Editing a nanobody against a bacterial SnoaL-like protein

The surface covered by this nanobody took in part of a helix, neighbouring strands and loops, and the C-terminal tail of a bacterial SnoaL-like domain-containing protein. It mixed hydrophobic side chains with polar and charged ones.

Target sequence: MLKELTERYIKVFGEKDLNSVSLLFDDDFVLEDPIVKRVEGKSKSLEIVKNIFNSCDKLSFSAKNIYMEDDITIIEFVLVLDKQRLEGVDIIKWENEKMKELRAYLDIPKG

Starting nanobody: QVQLQESGGGTVQPGGSLKLSCSAAPEIAVSRYNMGWFRQAPGQEREFVAGINGLSGKTYYADSVKGRFTISRDNAMNAVYLQMNSVKAEDTAVYYCAAASAYSPVGILEEYDYWGQGTQVTVSS

Folding the sequences together gives this model.
Amino acid sequence: MLKELTERYIKVFGEKDLNSVSLLFDDDFVLEDPIVKRVEGKSKSLEIVKNIFNSCDKLSFSAKNIYMEDDITIIEFVLVLDKQRLEGVDIIKWENEKMKELRAYLDIPKG
Amino acid sequence: QVQLQESGGGTVQPGGSLKLSCSAAPEIAVSRYNMGWFRQAPGQEREFVAGINGLSGKTYYADSVKGRFTISRDNAMNAVYLQMNSVKAEDTAVYYCAAASAYSPVGILEEYDYWGQGTQVTVSS
Repeated sequence: MLKELTERYIKVFGEKDLNSVSLLFDDDFVLEDPIVKRVEGKSKSLEIVKNIFNSCDKLSFSAKNIYMEDDITIIEFVLVLDKQRLEGVDIIKWENEKMKELRAYLDIPKG
Repeated sequence: QVQLQESGGGTVQPGGSLKLSCSAAPEIAVSRYNMGWFRQAPGQEREFVAGINGLSGKTYYADSVKGRFTISRDNAMNAVYLQMNSVKAEDTAVYYCAAASAYSPVGILEEYDYWGQGTQVTVSS
């Protein structure tokens, strides 16, 4: 169940499908990159996603691995924004089949 | 406690070139932030000149400088540069380096939380 929802998130994010991403967010969703920013609220978090989609022409988002524990899923991801390749981990807390929190840990791009 | 420090300003003749540098403190990793150059001429509002999105590395330019200025970054040196070519009298201003969350739009002045003190560029005959 949560693995399938997590796979759906990966798919619709990779398609830059903001509306489908929105359907996965809880109204009180929190988006956090602990080094850079914490964003509270579905509306503000969607603005962040929209800005990521608009920062590139071509986006690829894929999982190397997906791990599950209770109400948490973890994506070991590769994110490609045009020529920029980013790797990291998304830790997603689920509640009532909606994303309640996503904590993103990005590896620093090599210069 | 200087977090962003500009250098390289000075006087240049019209049509000339100048390179500005911005050194960032370690807590502002230029590879993780939107980095931007803004400028302010006397009696004018501060305006966007050029920027780099922290996540994608995509560069953005104001129409007034497109084709003449080039922004770049050096992640190893934690620095951002503005190469100014074919300068014009209207390029005379104080130039500011700034940093914002990489999740914000690059060209929006109000999104920038960290600012340098500025470096003067004067284009004169």

All structures and binding outcomes described here came from computation, and none was measured in an experiment. Residues are numbered sequentially along each chain, not by an antibody scheme. Each step edited the best design so far and was compared with it.

Step 1. K58Q replaced a lysine in the binder's CDR2 loop that only grazed target Ser55. The variant was inferior by the score, and the starting design stayed. The edited nanobody could not be placed on the target with confidence, and so faint an original contact did not explain the loss.

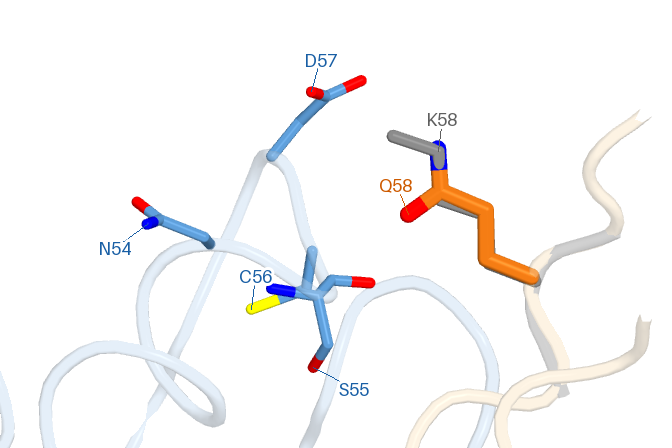
K58Q overlaid on the earlier design's pose near target Asn54, Ser55, Cys56 and Asp57, with the old side chain in gray, the new one in orange and target residues in blue. Throughout, dashed lines are the polar contacts of just the one model drawn; some don't hold up in repeat predictions, and the text doesn't count them.

Step 2. R32W+Y103H changed CDR1 and CDR3 together. Binder Arg32 had rested against target Ile35 and Ile108 and hydrogen-bonded to the backbone of Leu106. Binder Tyr103 had sat among target Asp33, Val36, Ile48 and Ile52, hydrogen-bonding to Asp33 and, through its backbone, to Asn51. The result was a large predicted loss, and both edits were dropped. No reliable pose emerged. Histidine may have been too short and polar to stand in for tyrosine, but the bulky tryptophan could also have been responsible.

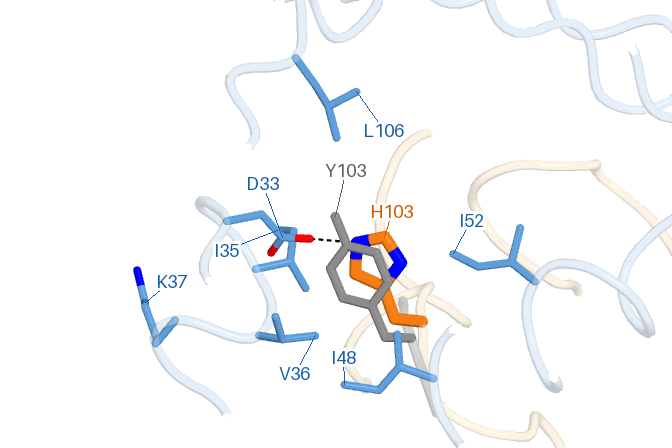
Y103H among target Asp33, Ile35, Val36, Ile48 and Ile52.

Step 3. S56N+K58N put two asparagines into CDR2. Binder Ser56 had touched target Ser55 and Leu81 and hydrogen-bonded to the Ser55 backbone, while Lys58 had just brushed Ser55. The modelled interaction got weaker, so the starting design remained. The variant's position was uncertain. A larger residue may have disturbed the serine's close fit, though the two effects could not be separated.

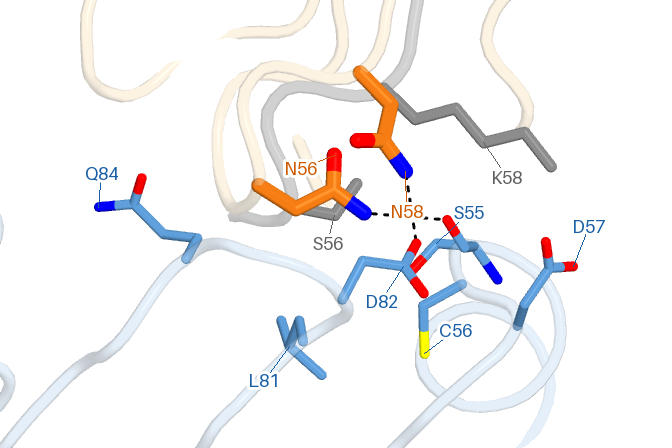
S56N+K58N beside target Ser55, Cys56, Asp57 and Leu81.

Step 4. A29I enlarged a CDR1 alanine that had no lasting contact with the target. This brought a predicted gain and was carried forward. The new Ile29 lay against target Ile108, while binder Arg32 gave up its packing there. A branched hydrocarbon probably covered this hydrophobic part of the tail in a way that alanine was too small to manage.

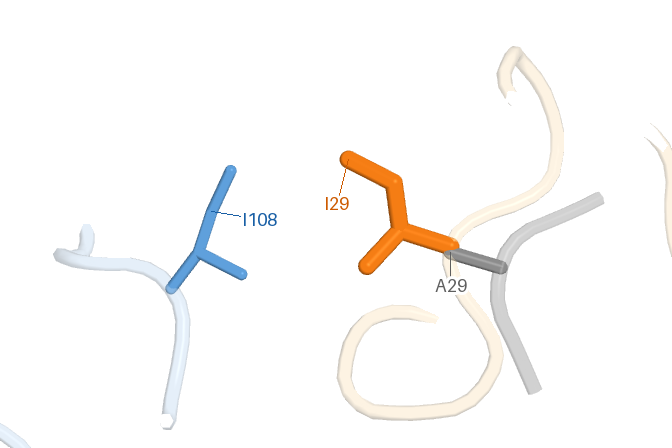
A29I next to target Ile108.

Step 5. G57L+A102M lengthened two small binder residues. Gly57 in CDR2 had no regular partner, and Ala102 in CDR3 scarcely reached target Val36. The pair was superior by the score, and both edits were kept. Leu57 leaned on target Gln84, and Met102 met Ile35 and Ile108. Elsewhere, binder Ile29 reached target Lys110, and binder Ser31 hydrogen-bonded to the backbone of target Pro109 and Lys110. Binder Leu55 and Ser56 lost their packing with target Leu86 and Leu81, respectively. A flexible, nonpolar methionine plausibly suited the two isoleucines, but neither edit was tested alone.

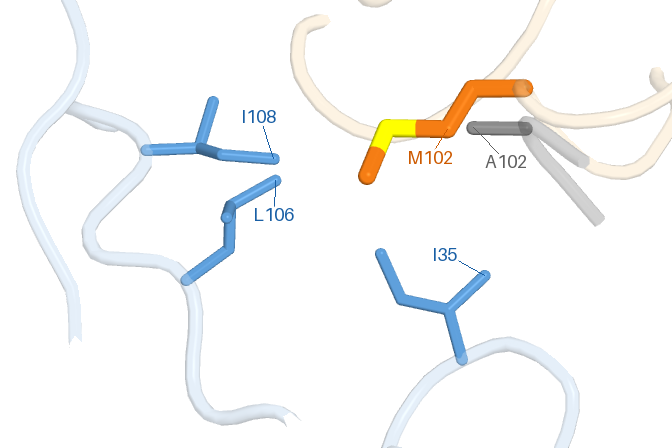
A102M with target Ile35, Leu106 and Ile108.

Step 6. Y33A removed an aromatic ring from CDR1, where the binder's tyrosine had made no consistent target contact. The score was essentially unchanged, and the edit was not adopted. Alanine found no partner either. Binder Leu55 regained target Leu86, and framework residue Asn75 lost touch with target Gly111. The ring apparently added little to the interface.

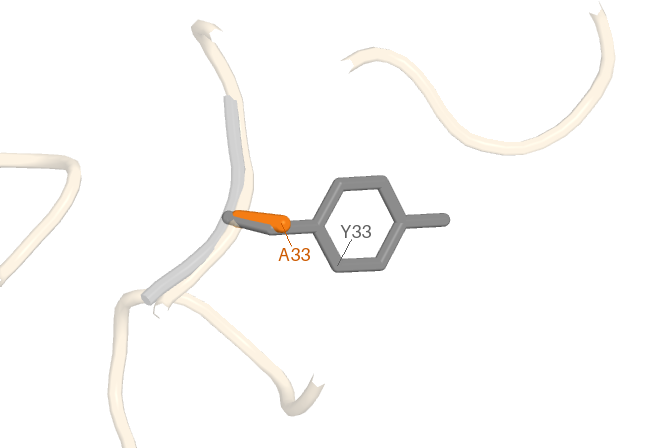
Y33A, with no target residue near enough to be drawn.

Step 7. L55Q put an amide in place of a CDR2 leucine that had packed against target Leu81 and used its backbone to hydrogen-bond to Gln84. The modelled interaction got much weaker, and leucine stayed. There was no trustworthy pose to inspect. A likely reason was that polar glutamine fitted poorly against a target leucine, whose side chain offers no hydrogen bonds to replace those with water.

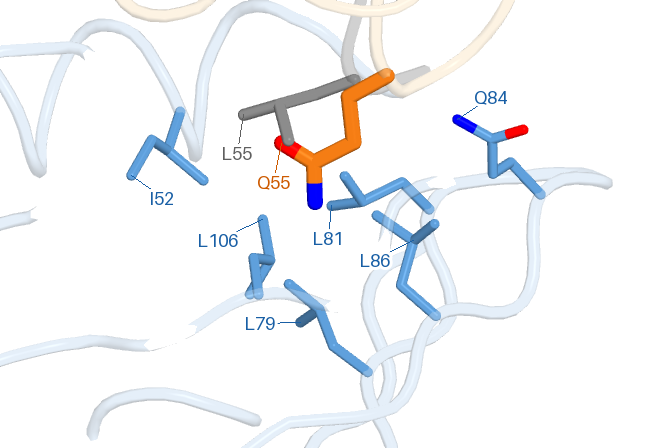
L55Q overlaid on the earlier design's pose near target Leu79, Leu81, Gln84 and Leu86.

Step 8. Y60S shrank a CDR2 tyrosine that had skimmed target Asn54 and Ser55. A predicted gain made this the best design so far. Ser60 had no persistent target contact, but binder Tyr103 now also touched target Ile35. Removing a bulky ring at the rim may have let the nanobody settle more closely, although the contacts offered only indirect support for that idea.

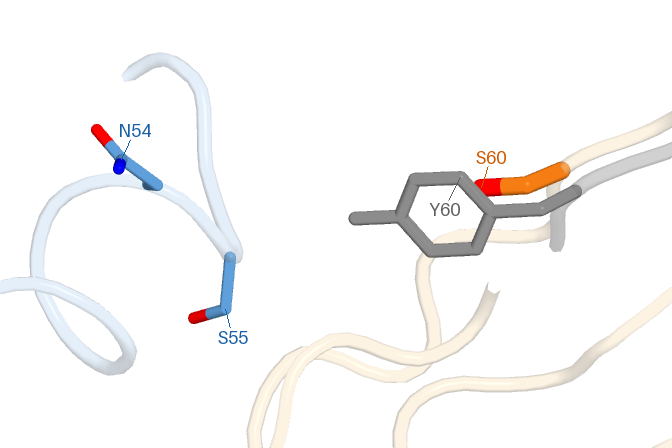
Y60S near target Asn54 and Ser55.

Step 9. I29L+Y103L introduced two leucines. Binder Ile29 had rested on target Lys110, and binder Tyr103 had contacted target Ile35, Val36, Ile48 and Ile52 while hydrogen-bonding to Asp33 and Asn51. Far inferior by the score, the variant was discarded. Leu103 kept the other contacts but lost Asp33 and Ile35, and Leu29 hardly reached Lys110. Binder Ser31 also lost its bond to target Lys110, and binder Ser56 its packing with target Ser55. Leucine has no hydroxyl to offer an aspartate, which probably mattered, though the looser hold on the tail may have contributed.

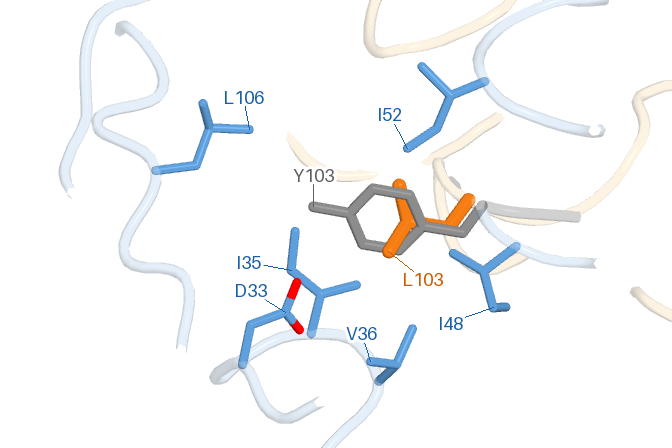
Y103L among target Asp33, Ile35, Val36, Ile48 and Ile52.

Step 10. Y33A+K58Q combined two earlier edits. Binder Tyr33 still had no stable partner, whereas Lys58 by now formed a salt bridge with target Asp57. The modelled interaction stayed about as strong, and neither edit was taken up. Gln58 made only glancing contact with target Asn54 through Asp57 and with Asp82. Binder Asn75 lost target Gly111, and binder Tyr103 lost target Ile35. The salt bridge seemed dispensable here, and the contrast with step 1 suggested that the effect of K58Q depended on the surrounding sequence.

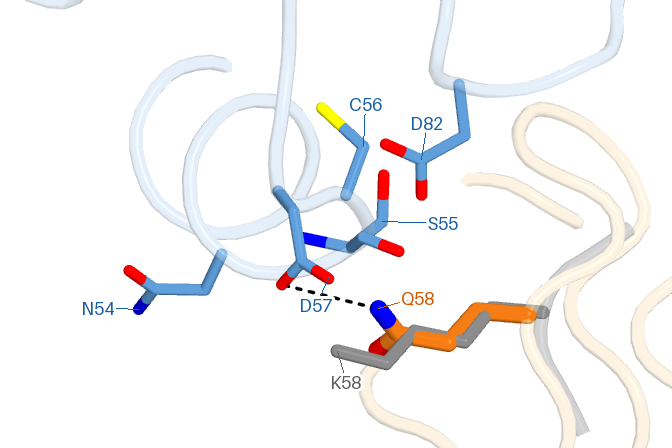
K58Q beside target Asn54, Ser55, Cys56, Asp57 and Asp82.

Step 11. E111D+D113E exchanged the lengths of two acidic CDR3 side chains, neither of which had steadily engaged the target. The score held level, so the best design so far stood. The new residues also stayed clear of the target, and keeping the same charges away from the interface presumably disturbed little.

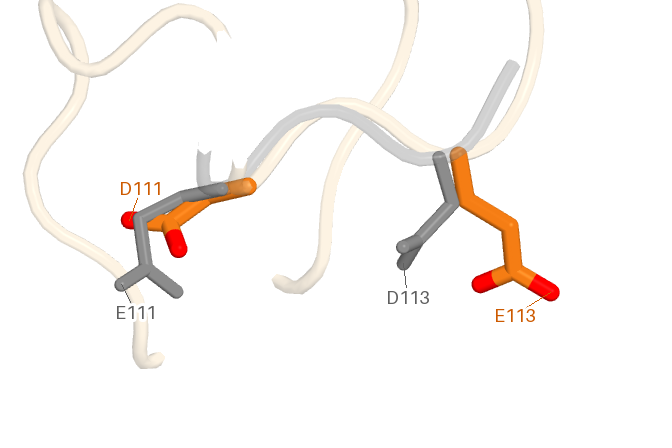
E111D+D113E, with no target residue within drawing range.

Step 12. Y103I changed only the binder tyrosine that hydrogen-bonded to target Asp33 and Asn51 and nestled among Ile35, Val36, Ile48 and Ile52. A large predicted loss followed, and tyrosine was retained. Ile103 held on to Val36, Ile48 and the backbone bond to Asn51, but lost Asp33, Ile35 and Ile52. Binder Ser56 picked up target Leu81. This isolated edit suggested that hydrophobicity alone was insufficient, and that the site favored the ring's reach, its hydroxyl or both.

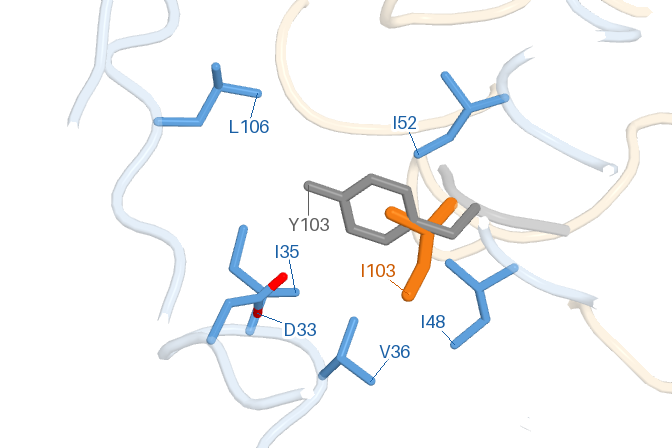
Y103I with target Asp33, Ile35, Val36, Ile48 and Ile52.

Step 13. K58Q+G107E replaced the binder lysine paired with target Asp57, along with a CDR3 glycine that had no sustained target contact. The modelled interaction became far weaker, and the pair was set aside. The variant could not be positioned reliably. Because K58Q had been tolerated in step 10, suspicion fell on G107E or on the combination. Losing glycine's flexibility might have reshaped CDR3, and both edits made the binder more negative.

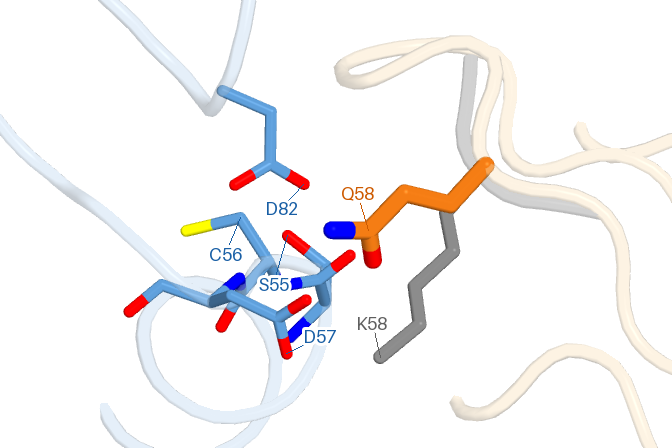
K58Q overlaid on the earlier design's pose near target Ser55, Cys56, Asp57 and Asp82.

Step 14. S31N+S56T enlarged two binder serines. Ser31 had hydrogen-bonded to the backbone of target Pro109 and Lys110, while Ser56 had bonded to the backbone of target Ser55 and touched Ser55 and Cys56. This version was inferior by the score and was not kept. Asn31 retained only the Pro109 bond, and Thr56 lay against Ser55 and Leu81 without the hydrogen bond. Binder Arg32, Leu55 and Lys58 gained contacts with target Leu106, Leu86 and Asp82, respectively. Meanwhile Leu55 lost its bond to target Gln84, and binder Asn75 and Met102 parted from target Gly111 and Ile35. Small serines probably approached the target backbone more easily, though either edit could have caused the loss.

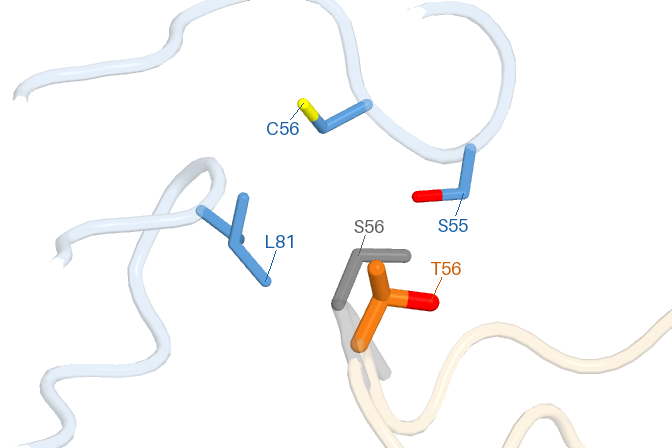
S56T next to target Ser55, Cys56 and Leu81.

Step 15. L57H+K58R altered neighbours in CDR2, where Leu57 had leaned on target Gln84 and Lys58 had paired with target Asp57. The outcome was a predicted loss, leaving the best design so far in place. His57 touched and hydrogen-bonded to Gln84. Arg58 formed salt bridges with target Asp57 and Asp82, contacted Ser55 and Cys56, and bonded to the Ser55 backbone. Binder Leu55, Ser56 and Asn75 gained contacts too. In CDR1, however, Ile29 lost target Lys110 and Ser31 lost its backbone partners. The richer CDR2 network may have come at the expense of a more valuable hold on the tail.

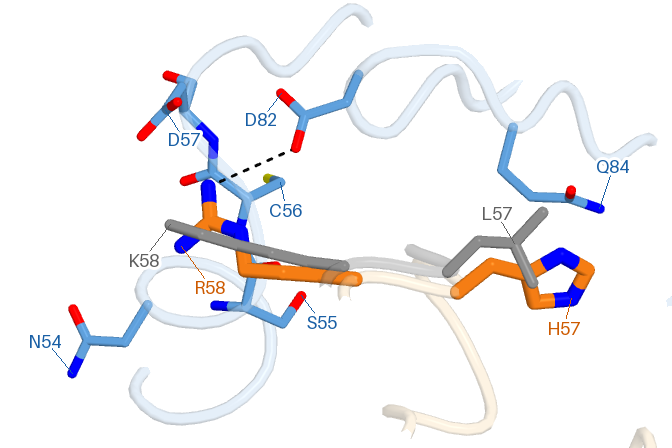
L57H+K58R with target Ser55, Cys56, Asp57, Asp82 and Gln84.

Step 16. S56D+Y103D put aspartate at two binder positions. Ser56 had sat against target Ser55 and Cys56, and Tyr103 had joined target Asp33 and Asn51 to its hydrophobic contacts with Ile35, Val36, Ile48 and Ile52. The predicted loss was large, and both edits were rejected. No dependable pose was found. A negative charge among hydrophobic residues and near target Asp33 was probably costly, although the share due to S56D remained unknown.

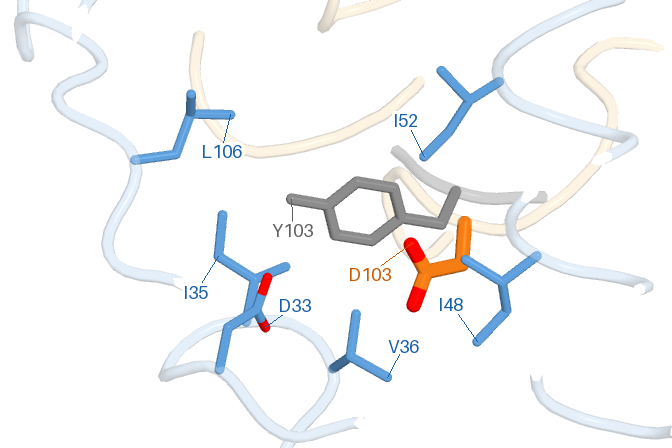
Y103D overlaid on the earlier design's pose among target Asp33, Ile35, Val36, Ile48 and Ile52.

The best design overall carried A29I+G57L+Y60S+A102M. It was far superior to the starting nanobody by the score, and its interface was predicted with moderate confidence.

Final sequence: QVQLQESGGGTVQPGGSLKLSCSAAPEIIVSRYNMGWFRQAPGQEREFVAGINGLSLKTSYADSVKGRFTISRDNAMNAVYLQMNSVKAEDTAVYYCAAASMYSPVGILEEYDYWGQGTQVTVSS

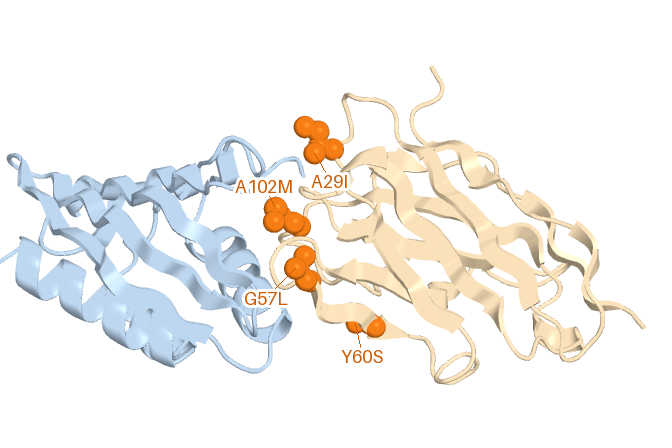
The whole final complex, with the target in pale blue, the binder in pale orange and the side chains of A29I+G57L+Y60S+A102M as orange spheres.

Against this target, the predictions most clearly favored tyrosine at binder position 103, with its ring among target Ile35, Val36, Ile48 and Ile52 and a hydrogen bond to Asp33, and a hydrophobic leucine at binder position 55 against target Leu81. They also favored isoleucine at position 29 beside the target's tail and, as a pair, binder Met102 against target Ile35 and Ile108 with binder Leu57 against target Gln84. Small side chains were preferred where binder Ser31 and Ser56 met the target backbone, and at position 60 on the rim. Lysine remained a reasonable choice at position 58, although its salt bridge did not appear essential.

The predictions argued against shortening Tyr103, making Leu55 polar, enlarging both backbone-bonding serines, or combining G107E with K58Q. They also suggested caution over adding contacts in CDR2 if CDR1 loses its hold on the target's tail in the exchange.